Student: The target is a thioredoxin-dependent peroxiredoxin from Halobacteria.

Target sequence: MTLDEGSDAPTVTAPNQDGEAVSLEFDEPTVVYFYPKDDTPGCTIEANQFQREYETYRDAGVDVYGVSRDDVDSHDSFCQQEGLEFDLLADPDAEIADAFDVELRDSGVTTRTTFFLADGEVKAVYESVDPDGHARDILLDALDDGLVSLPE

Starting nanobody: ELQLVESGGGLVQAGGSLTVSCAASGFKLHRFNAGWSRQAPGKERELVAAIDPFGGTTYADTVKGRFTISRDNAKNTLYLQMNSLKPEDTAMYYCAADARNSYDMTLSSFAYWGQGTQVTVSG

Predicted complex (target, then binder):
Amino acid sequence: MTLDEGSDAPTVTAPNQDGEAVSLEFDEPTVVYFYPKDDTPGCTIEANQFQREYETYRDAGVDVYGVSRDDVDSHDSFCQQEGLEFDLLADPDAEIADAFDVELRDSGVTTRTTFFLADGEVKAVYESVDPDGHARDILLDALDDGLVSLPE
Amino acid sequence: ELQLVESGGGLVQAGGSLTVSCAASGFKLHRFNAGWSRQAPGKERELVAAIDPFGGTTYADTVKGRFTISRDNAKNTLYLQMNSLKPEDTAMYYCAADARNSYDMTLSSFAYWGQGTQVTVSG
Repeated sequence: MTLDEGSDAPTVTAPNQDGEAVSLEFDEPTVVYFYPKDDTPGCTIEANQFQREYETYRDAGVDVYGVSRDDVDSHDSFCQQEGLEFDLLADPDAEIADAFDVELRDSGVTTRTTFFLADGEVKAVYESVDPDGHARDILLDALDDGLVSLPE
Repeated sequence: ELQLVESGGGLVQAGGSLTVSCAASGFKLHRFNAGWSRQAPGKERELVAAIDPFGGTTYADTVKGRFTISRDNAKNTLYLQMNSLKPEDTAMYYCAADARNSYDMTLSSFAYWGQGTQVTVSG
């Protein structure tokens, strides 16, 4: 059972695809999306669609982070292959997944779960995500709910 | 039950202006790619203008600079403002929505269509 809307956001410290430590307290609007595994069809669709929407996310002031149990080297290869400009966080011990109460499959990979965080708080939770259309739907929901706005 | 209903068509003189409207019900129009197509007698249907959920627009070359697509989210309504109308713009105009939000907004990507509103440009 994942964290509920209105919960305090866990703090996160983890290496990204470059091996650089990323520390997040989620004061600013942020999407954290958990995905099962680098280089699989559904996860590739999801990452590519986040990348395609990334300029609009930045215009809305929303950061994007992908999280899986893959290591830094796997994330680096995935980011380079797919041309991703947002960070992927390595969570091999499932510490981030545990902090967000994200369920693991029998194989040990995370389920496809996404959080929208702002003001140190969980604002929205998406479980059993269909990767196709997800990146666009999250941003539309945030705009409709008044959590963020686009310039002009 | 999803519906798109066009209105505002009519007879207008060349050089004139006209706005056609499309009221959507059963879904939030602004969350989908939306567009206008037209079909003149004896011609193939063509996509005239389209707008994505974030406000990005495309236009057919034949109408660029003269037509403006817009929407009013509160009224769940799509508009096509047509200025400097020509006899060649005479057609049945159809409202459309793309439930899959295809990144390439093409005529074939739109799954929901209205019944159309006739625009006739004389002179």

Tutor: The structures and binding outcomes here are all computed predictions, with nothing measured.

Student: Numbering each chain sequentially, what does R31I/Y103D do to the binder?

Tutor: Predicted affinity decreases sharply, so the starting design remains the incumbent. In that design, binder Arg31 in CDR1 forms salt bridges with target Asp141 and Asp144 and rests against Leu140. Binder Tyr103 in CDR3 lies against target Arg52, Glu53 and Arg136, hydrogen bonding to Glu53. The candidate has no reliable docked arrangement. Isoleucine cannot form salt bridges, and aspartate might repel Glu53, so either mutation could be responsible.

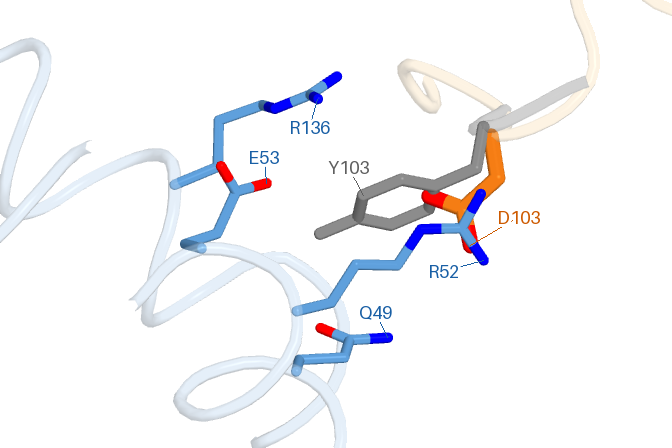
Y103D is overlaid on the earlier pose, with the old side chain gray, the new one orange, and target Gln49, Arg52, Glu53 and Arg136 blue. The close-ups each come from a single predicted structure, whose polar contacts are dashed; the text counts only contacts that most of the models share.

Student: What about L29F, in CDR1?

Tutor: It is predicted to be helpful, and this candidate becomes the incumbent. Neither leucine nor phenylalanine keeps a steady contact with the target. Meanwhile, binder Pro53 loses its contact with target Leu140, and binder Asn101 its backbone hydrogen bond to target Arg136. The contacts do not explain the gain, though the larger ring might influence the loop's shape.

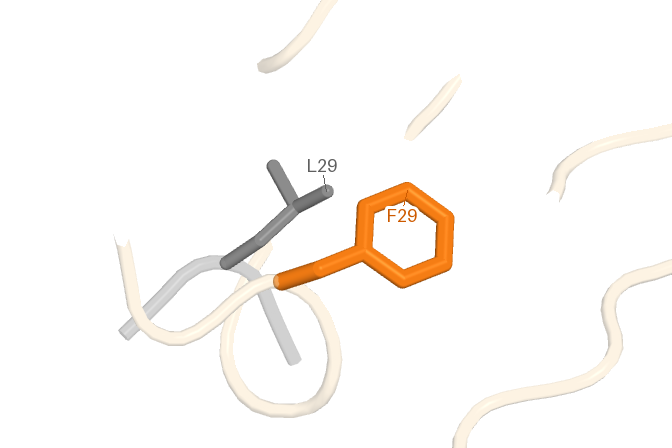
L29F is shown with no target residue close enough to draw.

Student: With Phe29 in place, how does R31M fare?

Tutor: This candidate is expected to be a much weaker binder, and Arg31 stays. Methionine offers a long, flexible side chain that could suit target Leu140, but it has no charge to pair with Asp141 and Asp144, and the binder can no longer be placed with confidence. Because the mutation comes alone, it suggests that hydrophobic contact is not enough at this position.

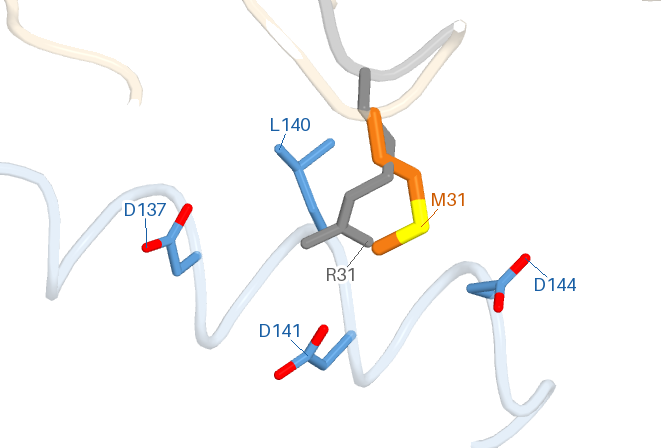
R31M is shown with target Asp137, Leu140, Asp141 and Asp144.

Student: And R31K/Y103H?

Tutor: The pair is predicted to be very harmful and is dropped. No dependable pose emerges. Lysine keeps the positive charge but lacks arginine's broad guanidinium group, which can engage several carboxylates. Histidine is shorter than Tyr103, which in the incumbent spans target Gln49, Arg52, Glu53 and Arg136. Reach and geometry may matter at either position, but the effects cannot be separated.

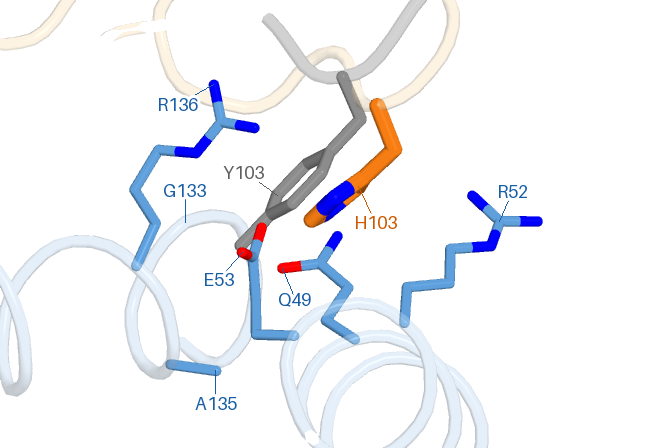
Y103H appears among target residues including Gln49, Arg52, Glu53 and Arg136.

Student: What happens with D52T/R100K, in CDR2 and CDR3?

Tutor: Predicted affinity increases, and both mutations are carried forward. Binder Asp52 has a salt bridge with target Arg136, whereas Thr52 only grazes that residue. At binder position 100, neither arginine nor lysine holds a consistent target contact in this comparison. The contacts leave the improvement unexplained, and neither mutation can take the credit alone. Evidently a design can lose a salt bridge and still improve in prediction.

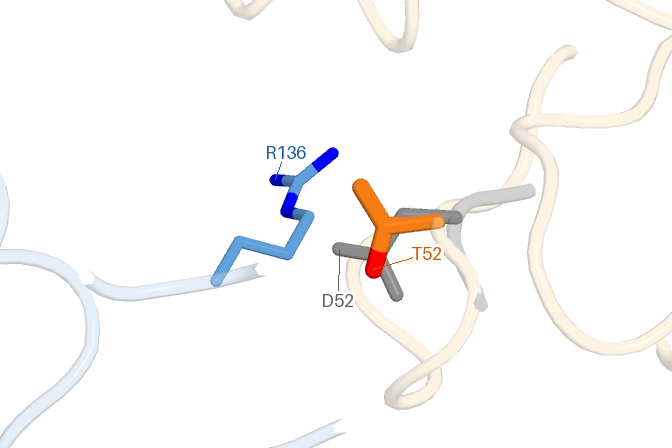
D52T is shown beside target Arg136.

Student: Does A99S, in CDR3, change anything?

Tutor: It is predicted to be harmless but brings no clear gain, so the incumbent keeps Ala99. Neither side chain engages the target steadily, and the added hydroxyl presumably finds no partner there.

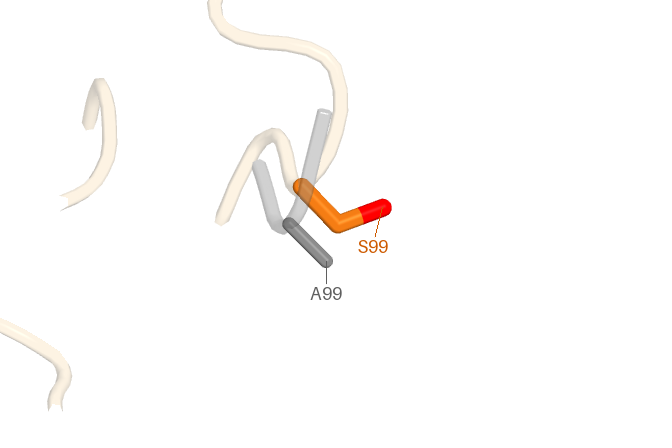
A99S is shown without target residues, as none lies near enough.

Student: How about N33D/T52D, which changes CDR1 and restores the aspartate in CDR2?

Tutor: That candidate is expected to be a weaker binder, and the incumbent stands. Binder Asn33's hydrogen bond to target Arg136 becomes a salt bridge from Asp33, and binder Arg31 gains one with target Asp137. But Asp52, like the threonine, hardly reaches Arg136. Binder Phe54 also loses contact with target Glu53, and binder Asn101 with Arg136. Perhaps two carboxylates near the same arginine interfere with each other.

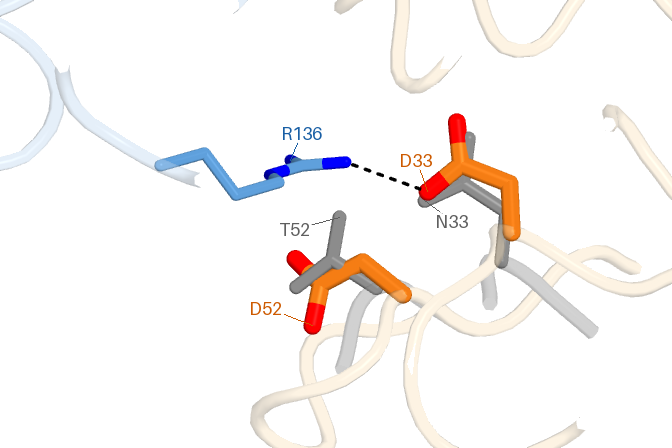
N33D/T52D is shown with target Arg136.

Student: What does N33D/N101P do?

Tutor: Here predicted affinity increases, giving a new incumbent. Asp33 again replaces a hydrogen bond with a salt bridge to target Arg136, and Arg31 again picks up target Asp137. In CDR3, Pro101 keeps asparagine's contact with Arg136 and adds target Gly133. Binder Phe54 lets go of target Glu53, and binder Tyr103 of Arg136.

Proline may stiffen the loop while fitting against the backbone that a glycine leaves exposed. Since Asp33 makes the same salt bridge in the previous candidate, that bridge alone does not decide the outcome. Adding Pro101, keeping Thr52, or both could make the difference.

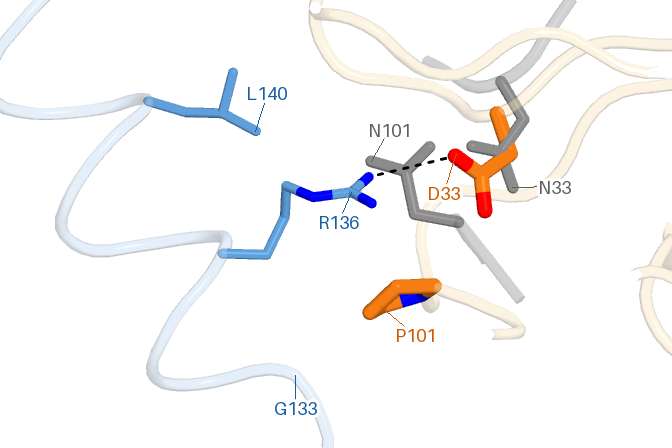
N33D/N101P is shown with target Gly133, Arg136 and Leu140.

Student: What is the prediction for F54S, in CDR2?

Tutor: A large decrease in predicted affinity, so Phe54 is retained. Its ring nestles among target Thr56, Arg136, Leu139, Leu140, Leu143 and Leu150, a largely hydrophobic patch. Serine merely brushes Thr56 and Leu150. Binder Pro53 regains contact with Leu140, but that apparently cannot make up for a small, polar side chain leaving the leucines uncovered.

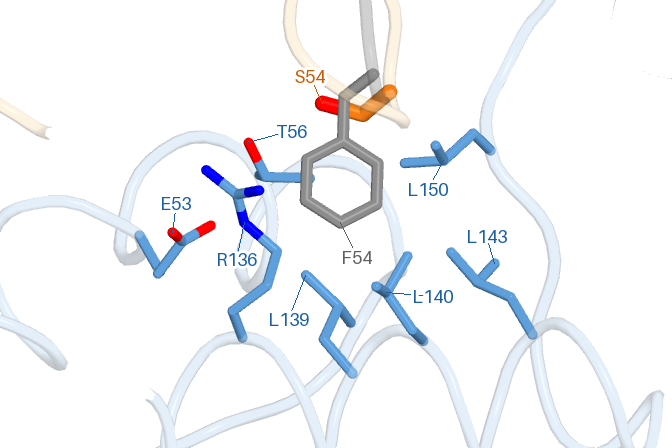
F54S is shown amid target residues including Thr56, Arg136, Leu139, Leu140, Leu143 and Leu150.

Student: How does R31N/Y103F compare with the incumbent?

Tutor: It is expected to be a far weaker binder and is set aside. Its placement on the target is uncertain. Short, neutral asparagine cannot reproduce Arg31's salt bridges to target Asp137, Asp141 and Asp144. Phenylalanine keeps the ring of Tyr103 but lacks the hydroxyl that probably supplies the hydrogen bond to target Glu53. Losing Arg31 could suffice, so the hydroxyl's value remains unknown.

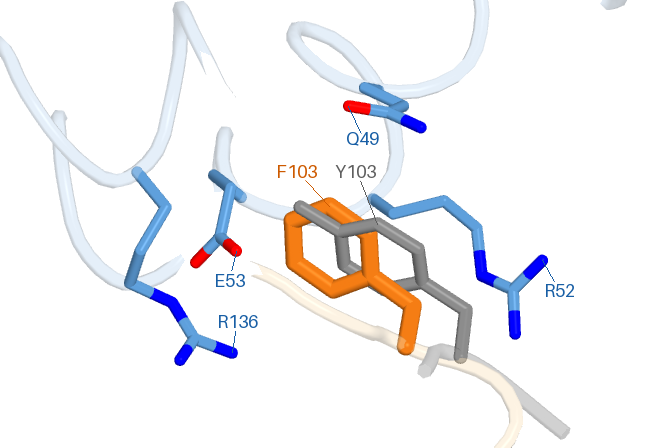
Y103F is superimposed on the earlier pose beside target Gln49, Arg52, Glu53 and Arg136.

Student: And R31F/K100N?

Tutor: Predicted affinity decreases steeply, leaving the incumbent unchanged. In the incumbent, binder Lys100 now forms a salt bridge with target Asp130, so both mutations remove positive charges that face aspartates. A phenylalanine at 31 could in principle lean on target Leu140, but no convincing complex is modelled. That fits the earlier inference from methionine.

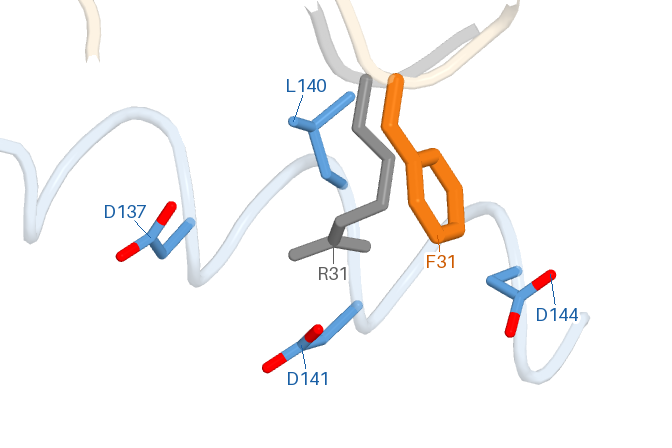
R31F is shown near target Asp137, Leu140, Asp141 and Asp144.

Student: What comes of R31N/D33Y, both in CDR1?

Tutor: Together they are predicted to be severely harmful, and neither is kept. The incumbent pairs Arg31 with the target's aspartates and Asp33 with target Arg136. This candidate removes both binder charges, introduces a bulky ring at 33, and has no trustworthy pose. Lost charge pairing is a plausible cause, though tyrosine's own share is unclear.

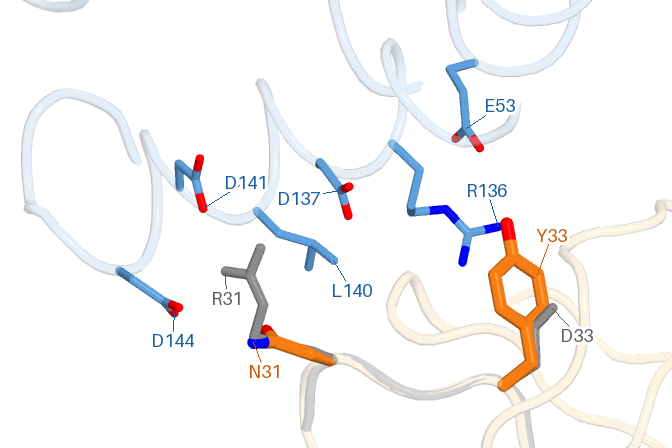
R31N/D33Y is laid onto the earlier pose with target Glu53, Arg136, Asp137, Leu140, Asp141 and Asp144.

Student: How does H30V/K100R turn out?

Tutor: It is expected to be a much weaker binder, so the incumbent holds. Binder His30 in CDR1 hydrogen bonds to target Asp144, while valine makes no lasting contact. Arg100 rests against target Asp132 and lacks lysine's salt bridge to Asp130. Either lost interaction could matter. Keeping a side chain's charge does not guarantee keeping its partner.

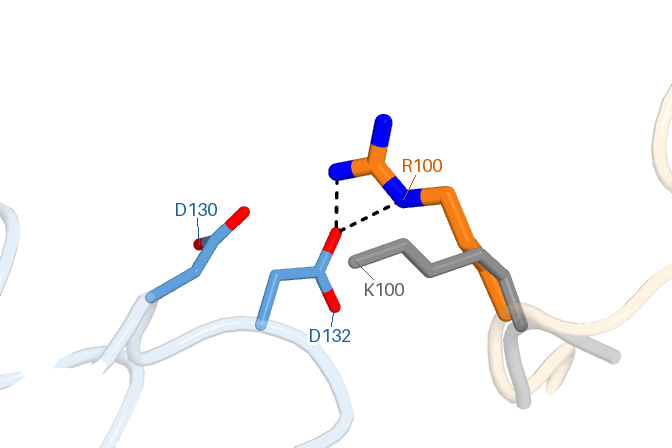
K100R is shown with target Asp130 and Asp132.

Student: What about D33L/F54E?

Tutor: Predicted affinity decreases greatly, and the candidate is discarded. It has no well-defined position on the target. Leucine cannot replace Asp33's salt bridge to target Arg136, and glutamate would bring a charge into the leucine-rich patch that Phe54 covers. Given F54S, losing the ring may be enough, although both mutations could contribute.

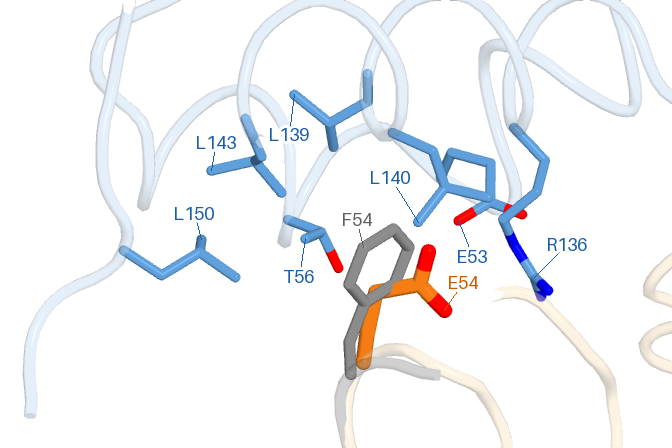
F54E is overlaid on the earlier pose among target residues including Thr56, Arg136, Leu139, Leu140, Leu143 and Leu150.

Student: What does K100N/P101S do in CDR3?

Tutor: This pair is predicted to be very harmful, so Lys100 and Pro101 stay. Asn100 loses the salt bridge to target Asp130 and finds no stable replacement. Where proline sits against target Gly133 and Arg136, serine only skims Asp132 and Gly133. Binder Tyr103 also loses its backbone hydrogen bond to target Arg52, which suggests that the disturbance spreads along the loop.

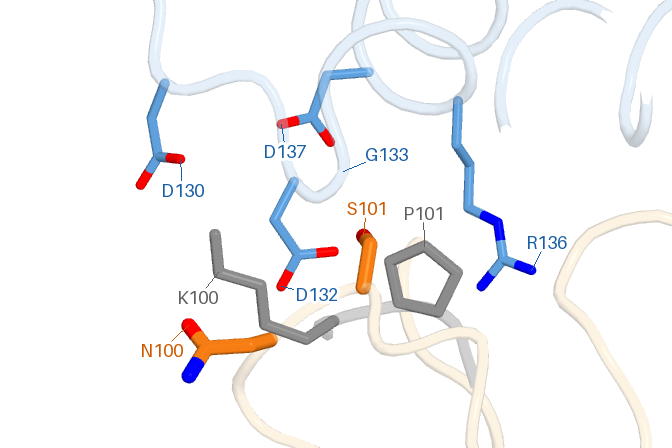
K100N/P101S is shown with target Asp130, Asp132, Gly133, Arg136 and Asp137.

Student: And A111D, further along CDR3?

Tutor: Predicted affinity is about the same, and the incumbent keeps Ala111. Neither residue has a persistent target contact, which probably explains why the added charge is tolerated.

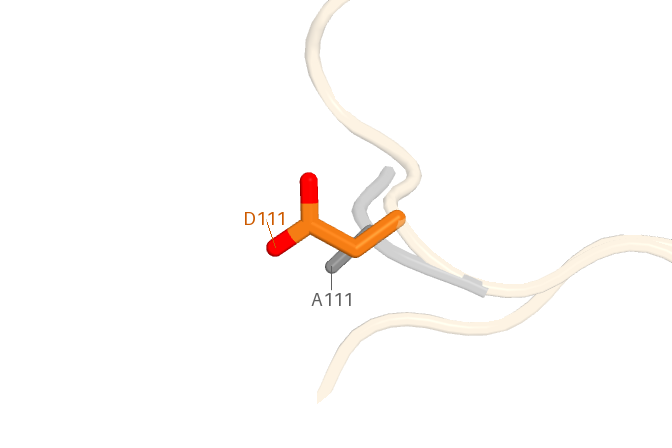
A111D is shown with no target residue within drawing range.

Student: Which design comes out best overall?

Tutor: The incumbent carrying L29F/N33D/D52T/R100K/N101P. It is expected to be a far stronger binder than the starting nanobody, and its interface is modelled with confidence.

Final sequence: ELQLVESGGGLVQAGGSLTVSCAASGFKFHRFDAGWSRQAPGKERELVAAITPFGGTTYADTVKGRFTISRDNAKNTLYLQMNSLKPEDTAMYYCAADAKPSYDMTLSSFAYWGQGTQVTVSG

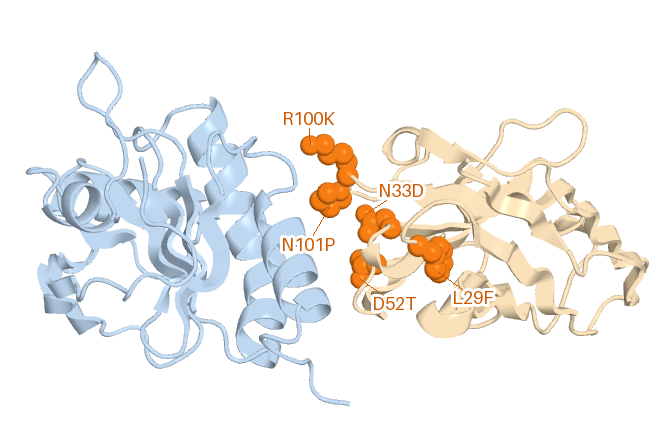
The whole final complex is shown with the target pale blue, the binder pale orange, and side chains that differ from the start as orange spheres.

Student: So what does this target want from a binder?

Tutor: The predictions most clearly favor arginine at binder position 31, facing target Asp137, Asp141 and Asp144, and a large hydrophobic ring at 54, covering the target's leucine patch. Single mutations support both.

With evidence only from combined mutations, they also favor a hydrogen-bonding histidine at 30 for target Asp144, and aspartate at 33 for target Arg136, alongside neutral threonine at 52. In CDR3 they favor lysine at 100 for target Asp130, proline at 101 against target Gly133 and Arg136, and tyrosine at 103 along target Gln49, Arg52 and Glu53. Binder Phe29 is predicted to help without steady contact, while positions 99 and 111 tolerate the mutations tried.

The predictions argue against replacing Arg31, putting a small polar or charged residue at 54, combining aspartates at 33 and 52, or assuming that similar side chains are interchangeable at this interface.